A histidine on one of the target's helices is the landmark of this site, with three side chains from the antibody's CDR-L1 gathered around it. The target is a DUF4031 domain-containing protein, and the binder is an Fv. All structures and binding outcomes here are computational predictions, and none comes from an assay.

Target sequence: MTVYIDPPAWPGHGRMWSHLVSDASFDELHAFAARLGVPRRAFERDHYDIPEHRYADAVRAGAVEVGSREVVRLLRAAGLRRRKGRAQRRSS

Starting Fv: VH: QVQLVQSGAEVKKPGSSVKVSCKASGYTSINAKVSWVRQAPGQGLEYLGIIYLYSDYTNYNEKFKGRVTITADKSTSTAYMELSSLRSEDTAVYYCARQPAVSRNSESGKEVWGQGTMVTVSS VL: DVVMTQSPLSLPVTLGQPASISCRSSQSLQYISGYNGLYWFQQRPGQSPRRLIYEGSKRDSGVPDRFSGSGSGTDFTLKISRVEAEDVGVYYCMQSYQLPYTFGQGTKLEIK

Backbone model:
């Protein structure tokens, strides 16, 4: 099981952000984010939003650097992909 | 080692445009960002804007919005800054600066500056 | 935009003596994480700027240990413990807390 992060190249709120994801489970992702000191409220459907100034901390904590397309592929392969506006798909 | 080489000095007339290039040589990463900064003679540093190479996202100093355009050609490792509707007060040395956007290997976080490009705007 | 104010703007110093440059921001530059989005640059006569300090207090590689950065929030200081002839130039603070980045006015350091 591995946690991945894409480049901090995505704008929001006057800052730049990356996406932190797991290839195994949301539980793994939450545990990694907790060790990083990232609050649970930064979790958005299937990822954590990591600000540019915290990117290096995530890599030092063991996140593997990948491209943004690979993030989507990893989430799909693990069955964790949750798109904005797809509320029905989160229910089983 | 990354080095930034900028295009040569330019003399321009008011109302025209200038496009300054900034070519990276040596090892480069697509996950970098390039800032543009200028310095009028005897004056301080003034930030123009930035491009994030991975996403092509740009952000500009509002003072220059509508007159400045920053682009990049990743196949040649070259960033560009174009300033339009030139005035005499745009006379300055224009610098590019490159910083990796991602932390990797021993060269992570190192900031490199170009040598500067003198742009003179006169009639 | 975040306004950065430096003082003094001109700093004559006797060789071998300490120097101190202040930088104040119009809003806090401190992230919730405790990091500060502040940089210090040196520009020697006729040269491109060079980053000295990042995150308010961390020296870049190759920067002598006589340079130190301190402060947090809105008030930051660059100190040179013993000024050498090669330290002549203009020093700038810059905030990277939010886009667009902004510089202070610069402090010209000269040897008396």
């Amino acid at each position: 099981m591995t946690v991945y992060i894409d480049p901090p190249a995505w704008p929001g709120h006057g800052r730049m952000w990356s996406h932190l994801v797991s290839d195994a489970s949301f539980d793994e992702l939450h545990a990694f984010a907790a060790r990083l000191g990232v609050p649970r409220r930064a979790f958005e459907r299937d990822h954590y939003d990591i600000p540019e100034h915290r990117y290096a901390d995530a890599v030092r904590a063991g996140a593997v650097e990948v491209g943004s397309r690979e993030v989507v592929r990893l989430l799909r392969a693990a069955g964790l992909r949750r798109r904005k506006g797809r509320a029905q798909r989160r229910s089983s | 080692q990354v080095q930034l080489v900028q295009s040569g000095a330019e003399v321009k007339k008011p109302g025209s445009s200038v496009k300054v290039s900034c070519k990276a040589s040596g090892y480069t990463s697509i996950n970098a960002k390039v800032s543009w900064v200028r310095q009028a003679p005897g004056q301080g540093l003034e930030y123009l804007g930035i491009i994030y190479l991975y996403s092509d996202y740009t952000n500009y100093n509002e003072k220059f919005k509508g007159r400045v355009t920053i682009t990049a050609d990743k196949s040649t490792s070259t960033a560009y800054m174009e300033l339009s509707s030139l005035r005499s007060e745009d006379t300055a040395v224009y610098y590019c600066a490159r910083q990796p956007a991602v932390s990797r290997n021993s060269e992570s976080g190192k900031e490199v500056w170009g040598q500067g490009t003198m742009v003179t705007v006169s009639s | 935009d975040v306004v950065m104010t430096q003082s003094p703007l001109s700093l004559p110093v006797t060789l071998g003596q300490p120097a101190s440059i202040s930088c104040r921001s119009s809003q806090s530059l401190q992230y919730i994480s405790g990091y500060n989005g502040l940089y210090w640059f040196q520009q020697r006569p006729g040269q491109s700027p060079r980053r000295l300090i990042y995150e308010g207090s961390k020296r870049d590689s190759g920067v002598p240990d006589r340079f130190s950065g301190s402060g947090s929030g809105t008030d930051f200081t660059l100190k040179i413990s013993r000024v050498e002839a090669e330290d002549v130039g203009v020093y700038y603070c810059m905030q990277s807390y939010q886009l667009p980045y902004t510089f202070g006015q610069g402090t010209k350091l000269e040897i008396k």

Binder residues carry H: or L: for the heavy or light chain, numbered sequentially along each, while target residues have no prefix. That histidine is therefore H53. At the start, CDR-L1 covers R15, H53, R54 and D57, and CDR-L3 meets G14 through M16. CDR-H2 lies along the stretch from P7 to P11, H:K33 and H:Y52 hold E52, and CDR-H3 reaches P8, Y55 and E65. Each round modifies the best design so far.

Round 1 is H:S103->D, which is predicted to show weaker binding than the starting design. The CDR-H3 serine only grazes A56, and the aspartate variant cannot be placed reliably, so the contacts don't explain the loss. Serine stays.

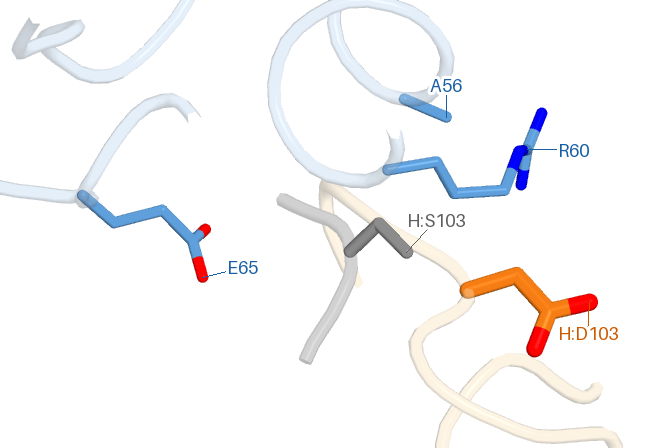
H:S103->D near A56, R60 and E65, with the old side chain in gray, the new one in orange and target residues in blue. Each close-up shows one of several predicted models, with close polar atoms joined by dashes; some don't hold up in repeat predictions, and the text doesn't count them.

Round 2 checks H:S55->T in silico, and it looks like a major downgrade. This CDR-H2 serine sits against A9 and W10 and hydrogen bonds to the A9 backbone. Threonine's extra methyl may be awkward so close to the target's main chain, though there is no dependable model to confirm that. The swap is dropped.

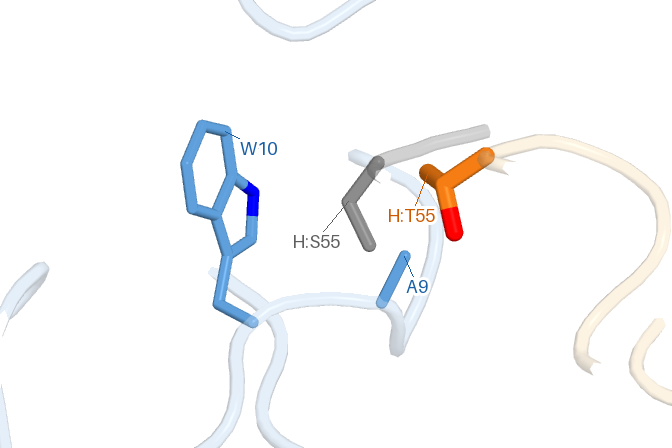
H:S55->T beside target A9 and W10.

Following H:A101->F + H:V102->Y in round 3, the complex shows greatly improved predicted binding. In CDR-H3, the alanine reaches only P8 and the valine only Y55. Now H:F101 spans P8, E52 and Y55, while H:Y102 lies across Y55, A56 and V59. The rings probably bury a largely nonpolar surface that the small residues leave open, although the credit can't be divided between them. The gain comes despite CDR-H2 losing its W10 contacts and its hydrogen bond to A9. Both swaps carry forward.

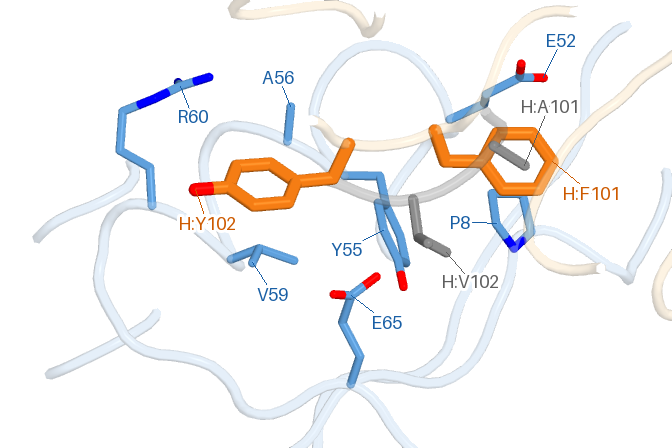
H:A101->F + H:V102->Y with target P8, E52, Y55, A56 and V59, the old binder overlaid on the new pose.

As for H:N31->E in round 4, the binder ends up with much worse predicted binding. The CDR-H1 asparagine rests on P7, whereas the glutamate variant has no trustworthy placement. A longer, negative side chain may be unwelcome near E65, but that is conjecture. Asparagine remains.

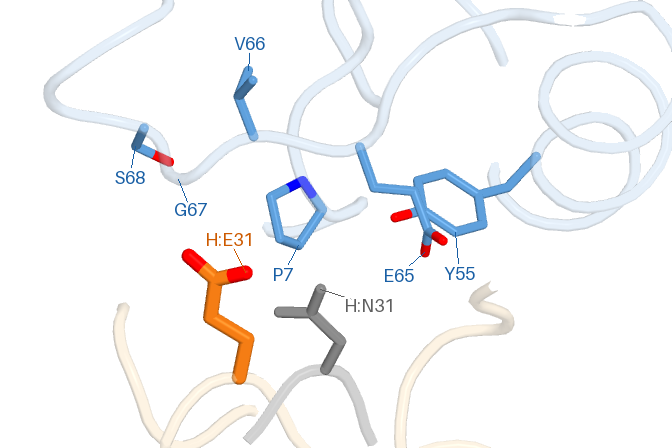
H:N31->E among target P7, Y55, E65 and S68.

In round 5, the binder with H:Y102->F + L:Y35->R should, by prediction, bind far less avidly than the best design so far. H:F102 keeps A56 and V59 but lets go of Y55, and H:N31 comes off P7. In CDR-L1, L:Y35 lies against H53, R54 and D57 and hydrogen bonds to D57. Arginine makes a salt bridge to D57, but gives up that packing and brings positive charge close to R54. Either swap could be responsible, and neither is kept.

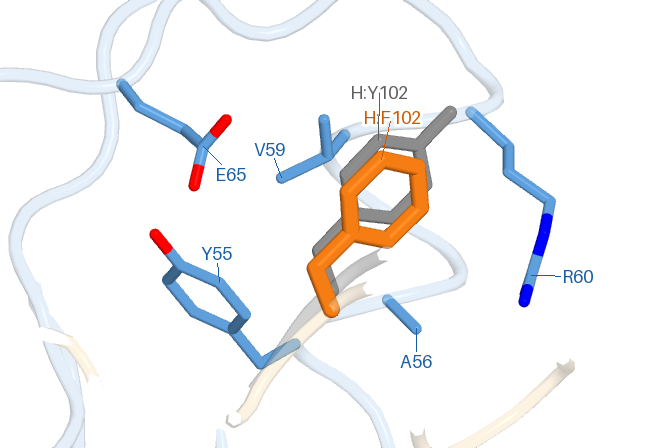
H:Y102->F next to target Y55, A56 and V59.

With L:Y31->F + L:Y35->V in round 6, computed binding worsens. Phenylalanine preserves the contacts of L:Y31 with R15 and H53, while L:V35 reaches only H53, losing R54 and D57. That makes the shortened side chain the likelier culprit, though it isn't tested alone. Both tyrosines stay.

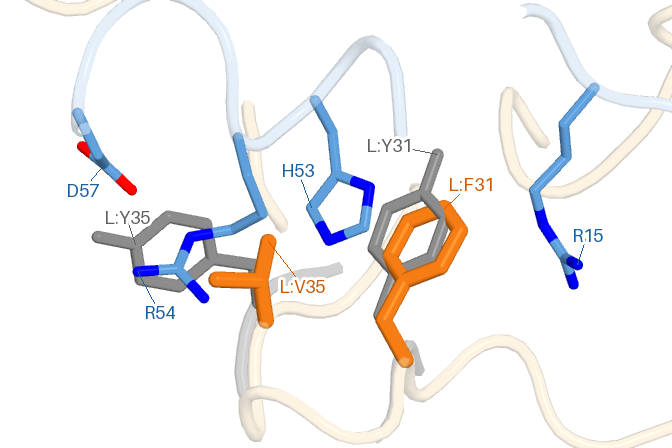
L:Y31->F + L:Y35->V with target R15, H53, R54 and D57.

Round 7's L:Y31->K + L:Y35->M variant is expected to bind much more weakly than the best design so far. Both rings flanking H53 give way to flexible chains, and no reliable bound arrangement emerges. Plausibly the flat packing surfaces are missed, and lysine would also put a positive charge near R15. The pair is set aside.

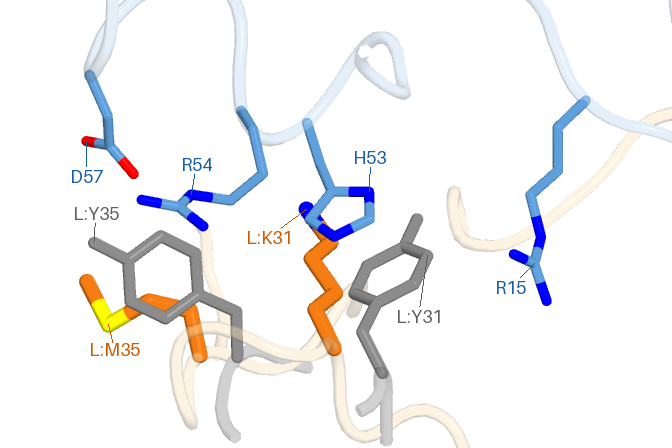
L:Y31->K + L:Y35->M around target R15, H53, R54 and D57.

Round 8 models H:Y57->F, which looks like an upgrade in predicted binding. Either ring at this CDR-H2 position sits on P11 and M16. Those are nonpolar partners, so shedding the hydroxyl may make the ring easier to bury. Elsewhere, H:N31 picks up a hydrogen bond to E65, which could also contribute. This becomes the best design so far.

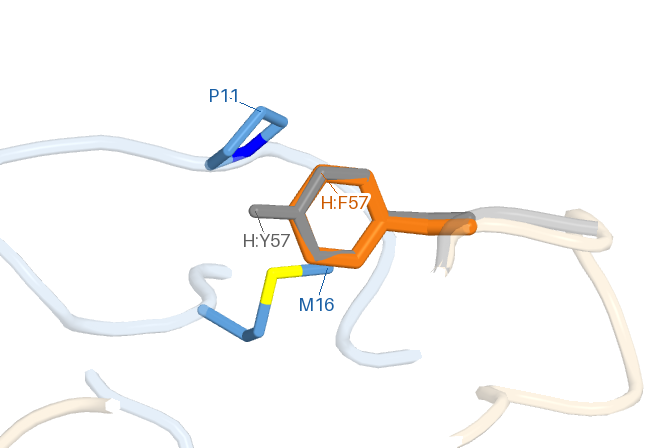
H:Y57->F against target P11 and M16.

After H:N31->Y in round 9, the modelled complex shows impaired binding. By now the asparagine touches P7 and hydrogen bonds to both Y55 and E65. Tyrosine leans on P7 and E65 but makes neither bond, suggesting that bulk is a poor substitute for a compact amide here. The swap is not retained.

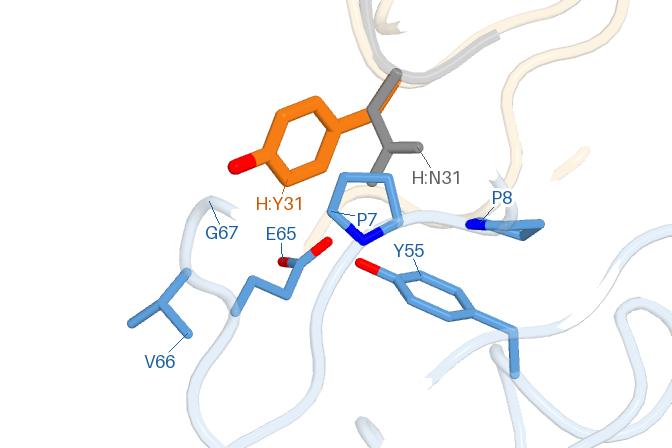
H:N31->Y near target P7, P8, Y55 and E65.

With H:F57->I in round 10, the binder is predicted to end up binding far worse. Phenylalanine covers P11 and M16, while the isoleucine variant can't be positioned with confidence. Since tyrosine also makes those contacts, the position probably calls for a flat ring, which a branched aliphatic chain cannot mimic. H:F57 stays.

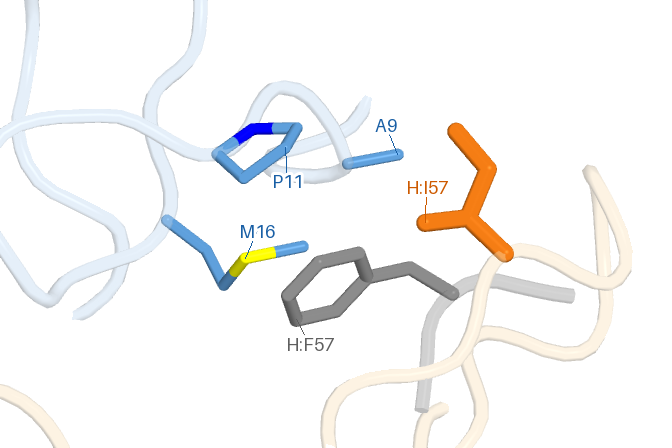
H:F57->I alongside target A9, P11 and M16.

In round 11, the binder with L:S33->D is predicted to bind more avidly than the best design so far. The CDR-L1 serine hydrogen bonds to H53 and rests against R54. Aspartate keeps the bond and forms a salt bridge with R54, the likely source of the gain. Nearby, L:Y31 adds a W17 contact and L:Y35 slips off R54. H:N31 loses its bond to E65, and H:K33 no longer packs closely against E52, though their salt bridge survives. The aspartate carries forward.

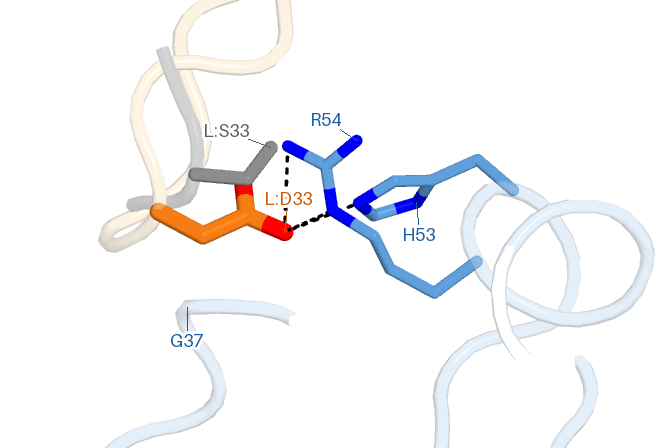
L:S33->D with target G37, H53 and R54.

With H:N31->F + H:S55->I in round 12, predicted binding worsens sharply. H:F31 contacts P7, P8 and Y55 but cannot make asparagine's hydrogen bond to Y55. H:I55 touches only A9, as the serine does. H:Y54 trades its hydrogen bond to the S68 backbone for one to the P8 backbone, L:I32 meets P39, and L:Y31 leaves W17. The added bulk seems to shift the fit, though the blame can't be assigned to one swap. Both are dropped.

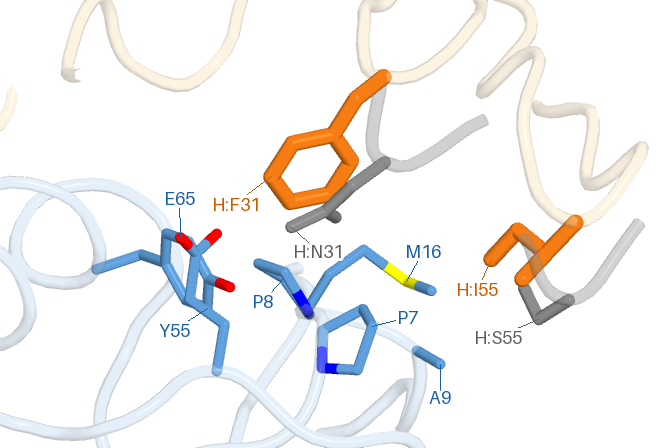
H:N31->F + H:S55->I among target P7, P8, A9 and Y55.

Round 13's H:Y102->E variant will presumably show weaker binding than the best design so far, as modelled. The tyrosine's packing across Y55, A56 and V59 disappears, and the new carboxylate lands near E65. Lost coverage and charge repulsion probably both hurt, outweighing a new salt bridge from H:R104 to E65. Tyrosine is kept.

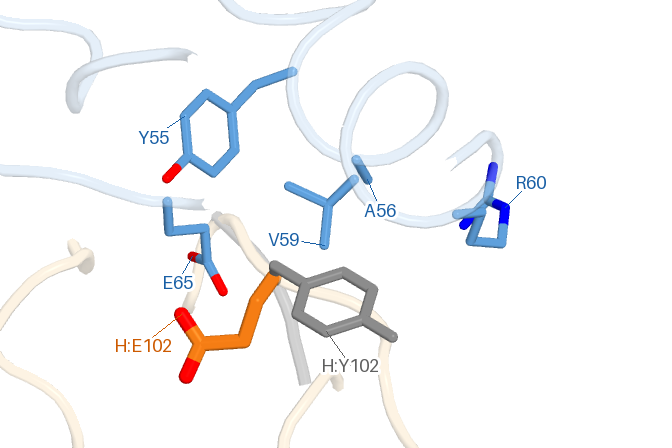
H:Y102->E beside target Y55, A56, V59 and E65.

Checked in silico, L:D33->N in round 14 looks like a downgrade. Asparagine is almost the same size as aspartate but neutral, and it merely brushes H53 and R54, with neither the hydrogen bond nor the salt bridge. The H:N31 bond to Y55 and the L:Y31 contact with W17 also go. With both serine and asparagine behind aspartate, charge appears to be what counts, and L:D33 stays.

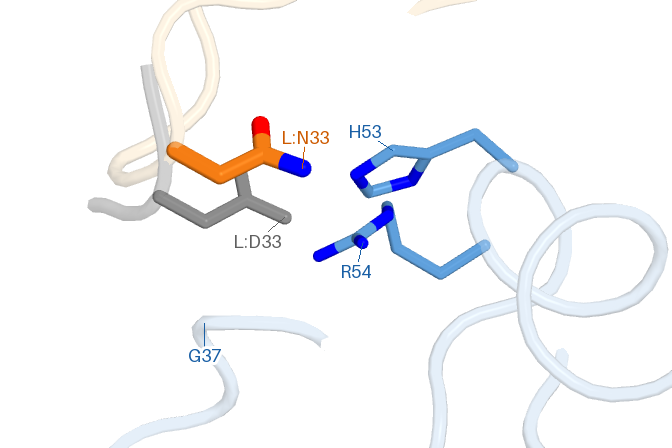
L:D33->N near target G37, H53 and R54.

Following H:E107->K in round 15, the complex shows essentially unchanged computed binding. This CDR-H3 glutamate touches R60 and hydrogen bonds to it through its own backbone, while lysine makes no lasting target contact. Tolerance of a full charge reversal suggests that the position contributes little. The best design so far keeps its glutamate.

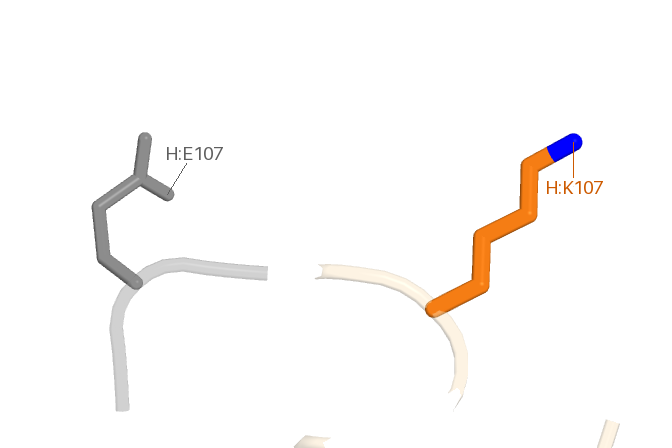
H:E107->K with the old binder overlaid on the new pose and no target residue close enough to draw.

As for H:F101->P + L:E55->D in round 16, the binder ends up far worse in predicted binding. Proline hardly reaches E52 and Y55, where phenylalanine covers both along with P8. H:Y102 also loses V59, and L:Y97 loses its backbone hydrogen bond to R15. In CDR-L2, L:E55 only skims H53 and the aspartate has no stable contact. The missing aromatic ring and proline's backbone constraint are thus the likelier causes, though neither swap is isolated. Both are rejected.

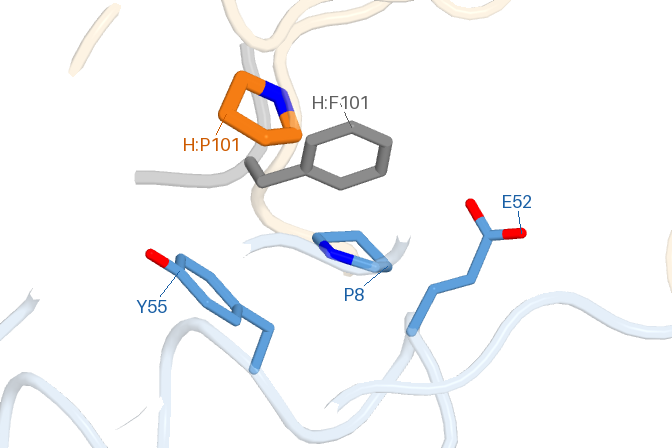
H:F101->P facing target P8, E52 and Y55.

The top-ranked variant overall carries H:Y57->F + H:A101->F + H:V102->Y + L:S33->D. It is predicted to bind far better than the start, and its interface is modelled with confidence.

Final Fv: VH: QVQLVQSGAEVKKPGSSVKVSCKASGYTSINAKVSWVRQAPGQGLEYLGIIYLYSDFTNYNEKFKGRVTITADKSTSTAYMELSSLRSEDTAVYYCARQPFYSRNSESGKEVWGQGTMVTVSS VL: DVVMTQSPLSLPVTLGQPASISCRSSQSLQYIDGYNGLYWFQQRPGQSPRRLIYEGSKRDSGVPDRFSGSGSGTDFTLKISRVEAEDVGVYYCMQSYQLPYTFGQGTKLEIK

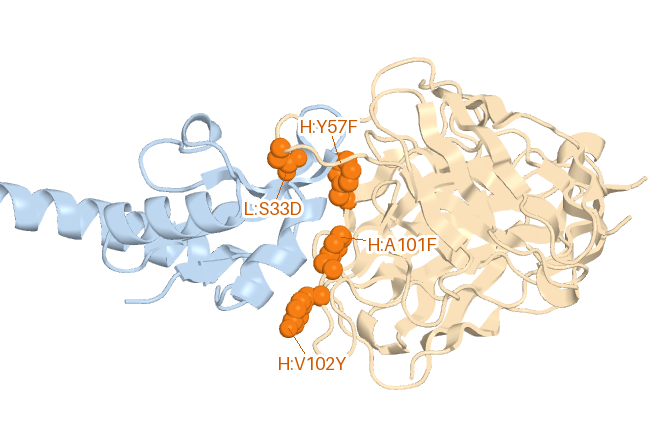
The whole final complex, with the target in pale blue, the binder in pale orange and the side chains that differ from the start as orange spheres.

For this target, the predictions favor aromatic rings over the nonpolar patches: H:F101 on P8, E52 and Y55, H:Y102 on Y55, A56 and V59, and H:F57 on P11 and M16. Around H53 they favor aspartate at L:33, paired with R54 and flanked by L:Y31 and L:Y35, although those tyrosines are only varied in double swaps. Near P7 and A9, the small polar H:N31 and H:S55 rank above every alternative tried. H:K33 and H:Y52 on E52, H:Y54 on P7 and S68, and CDR-L3 on G14 and R15 also support the modelled interface, but their preferences are untested.

The same predictions argue against extra bulk at H:31, branched side chains at H:55, and giving up the aromatic rings at H:57, H:101, H:102 or in CDR-L1. They also disfavor neutralizing L:D33 or putting like charges together, whether an acid beside E65 or, less certainly, a base beside R15 or R54.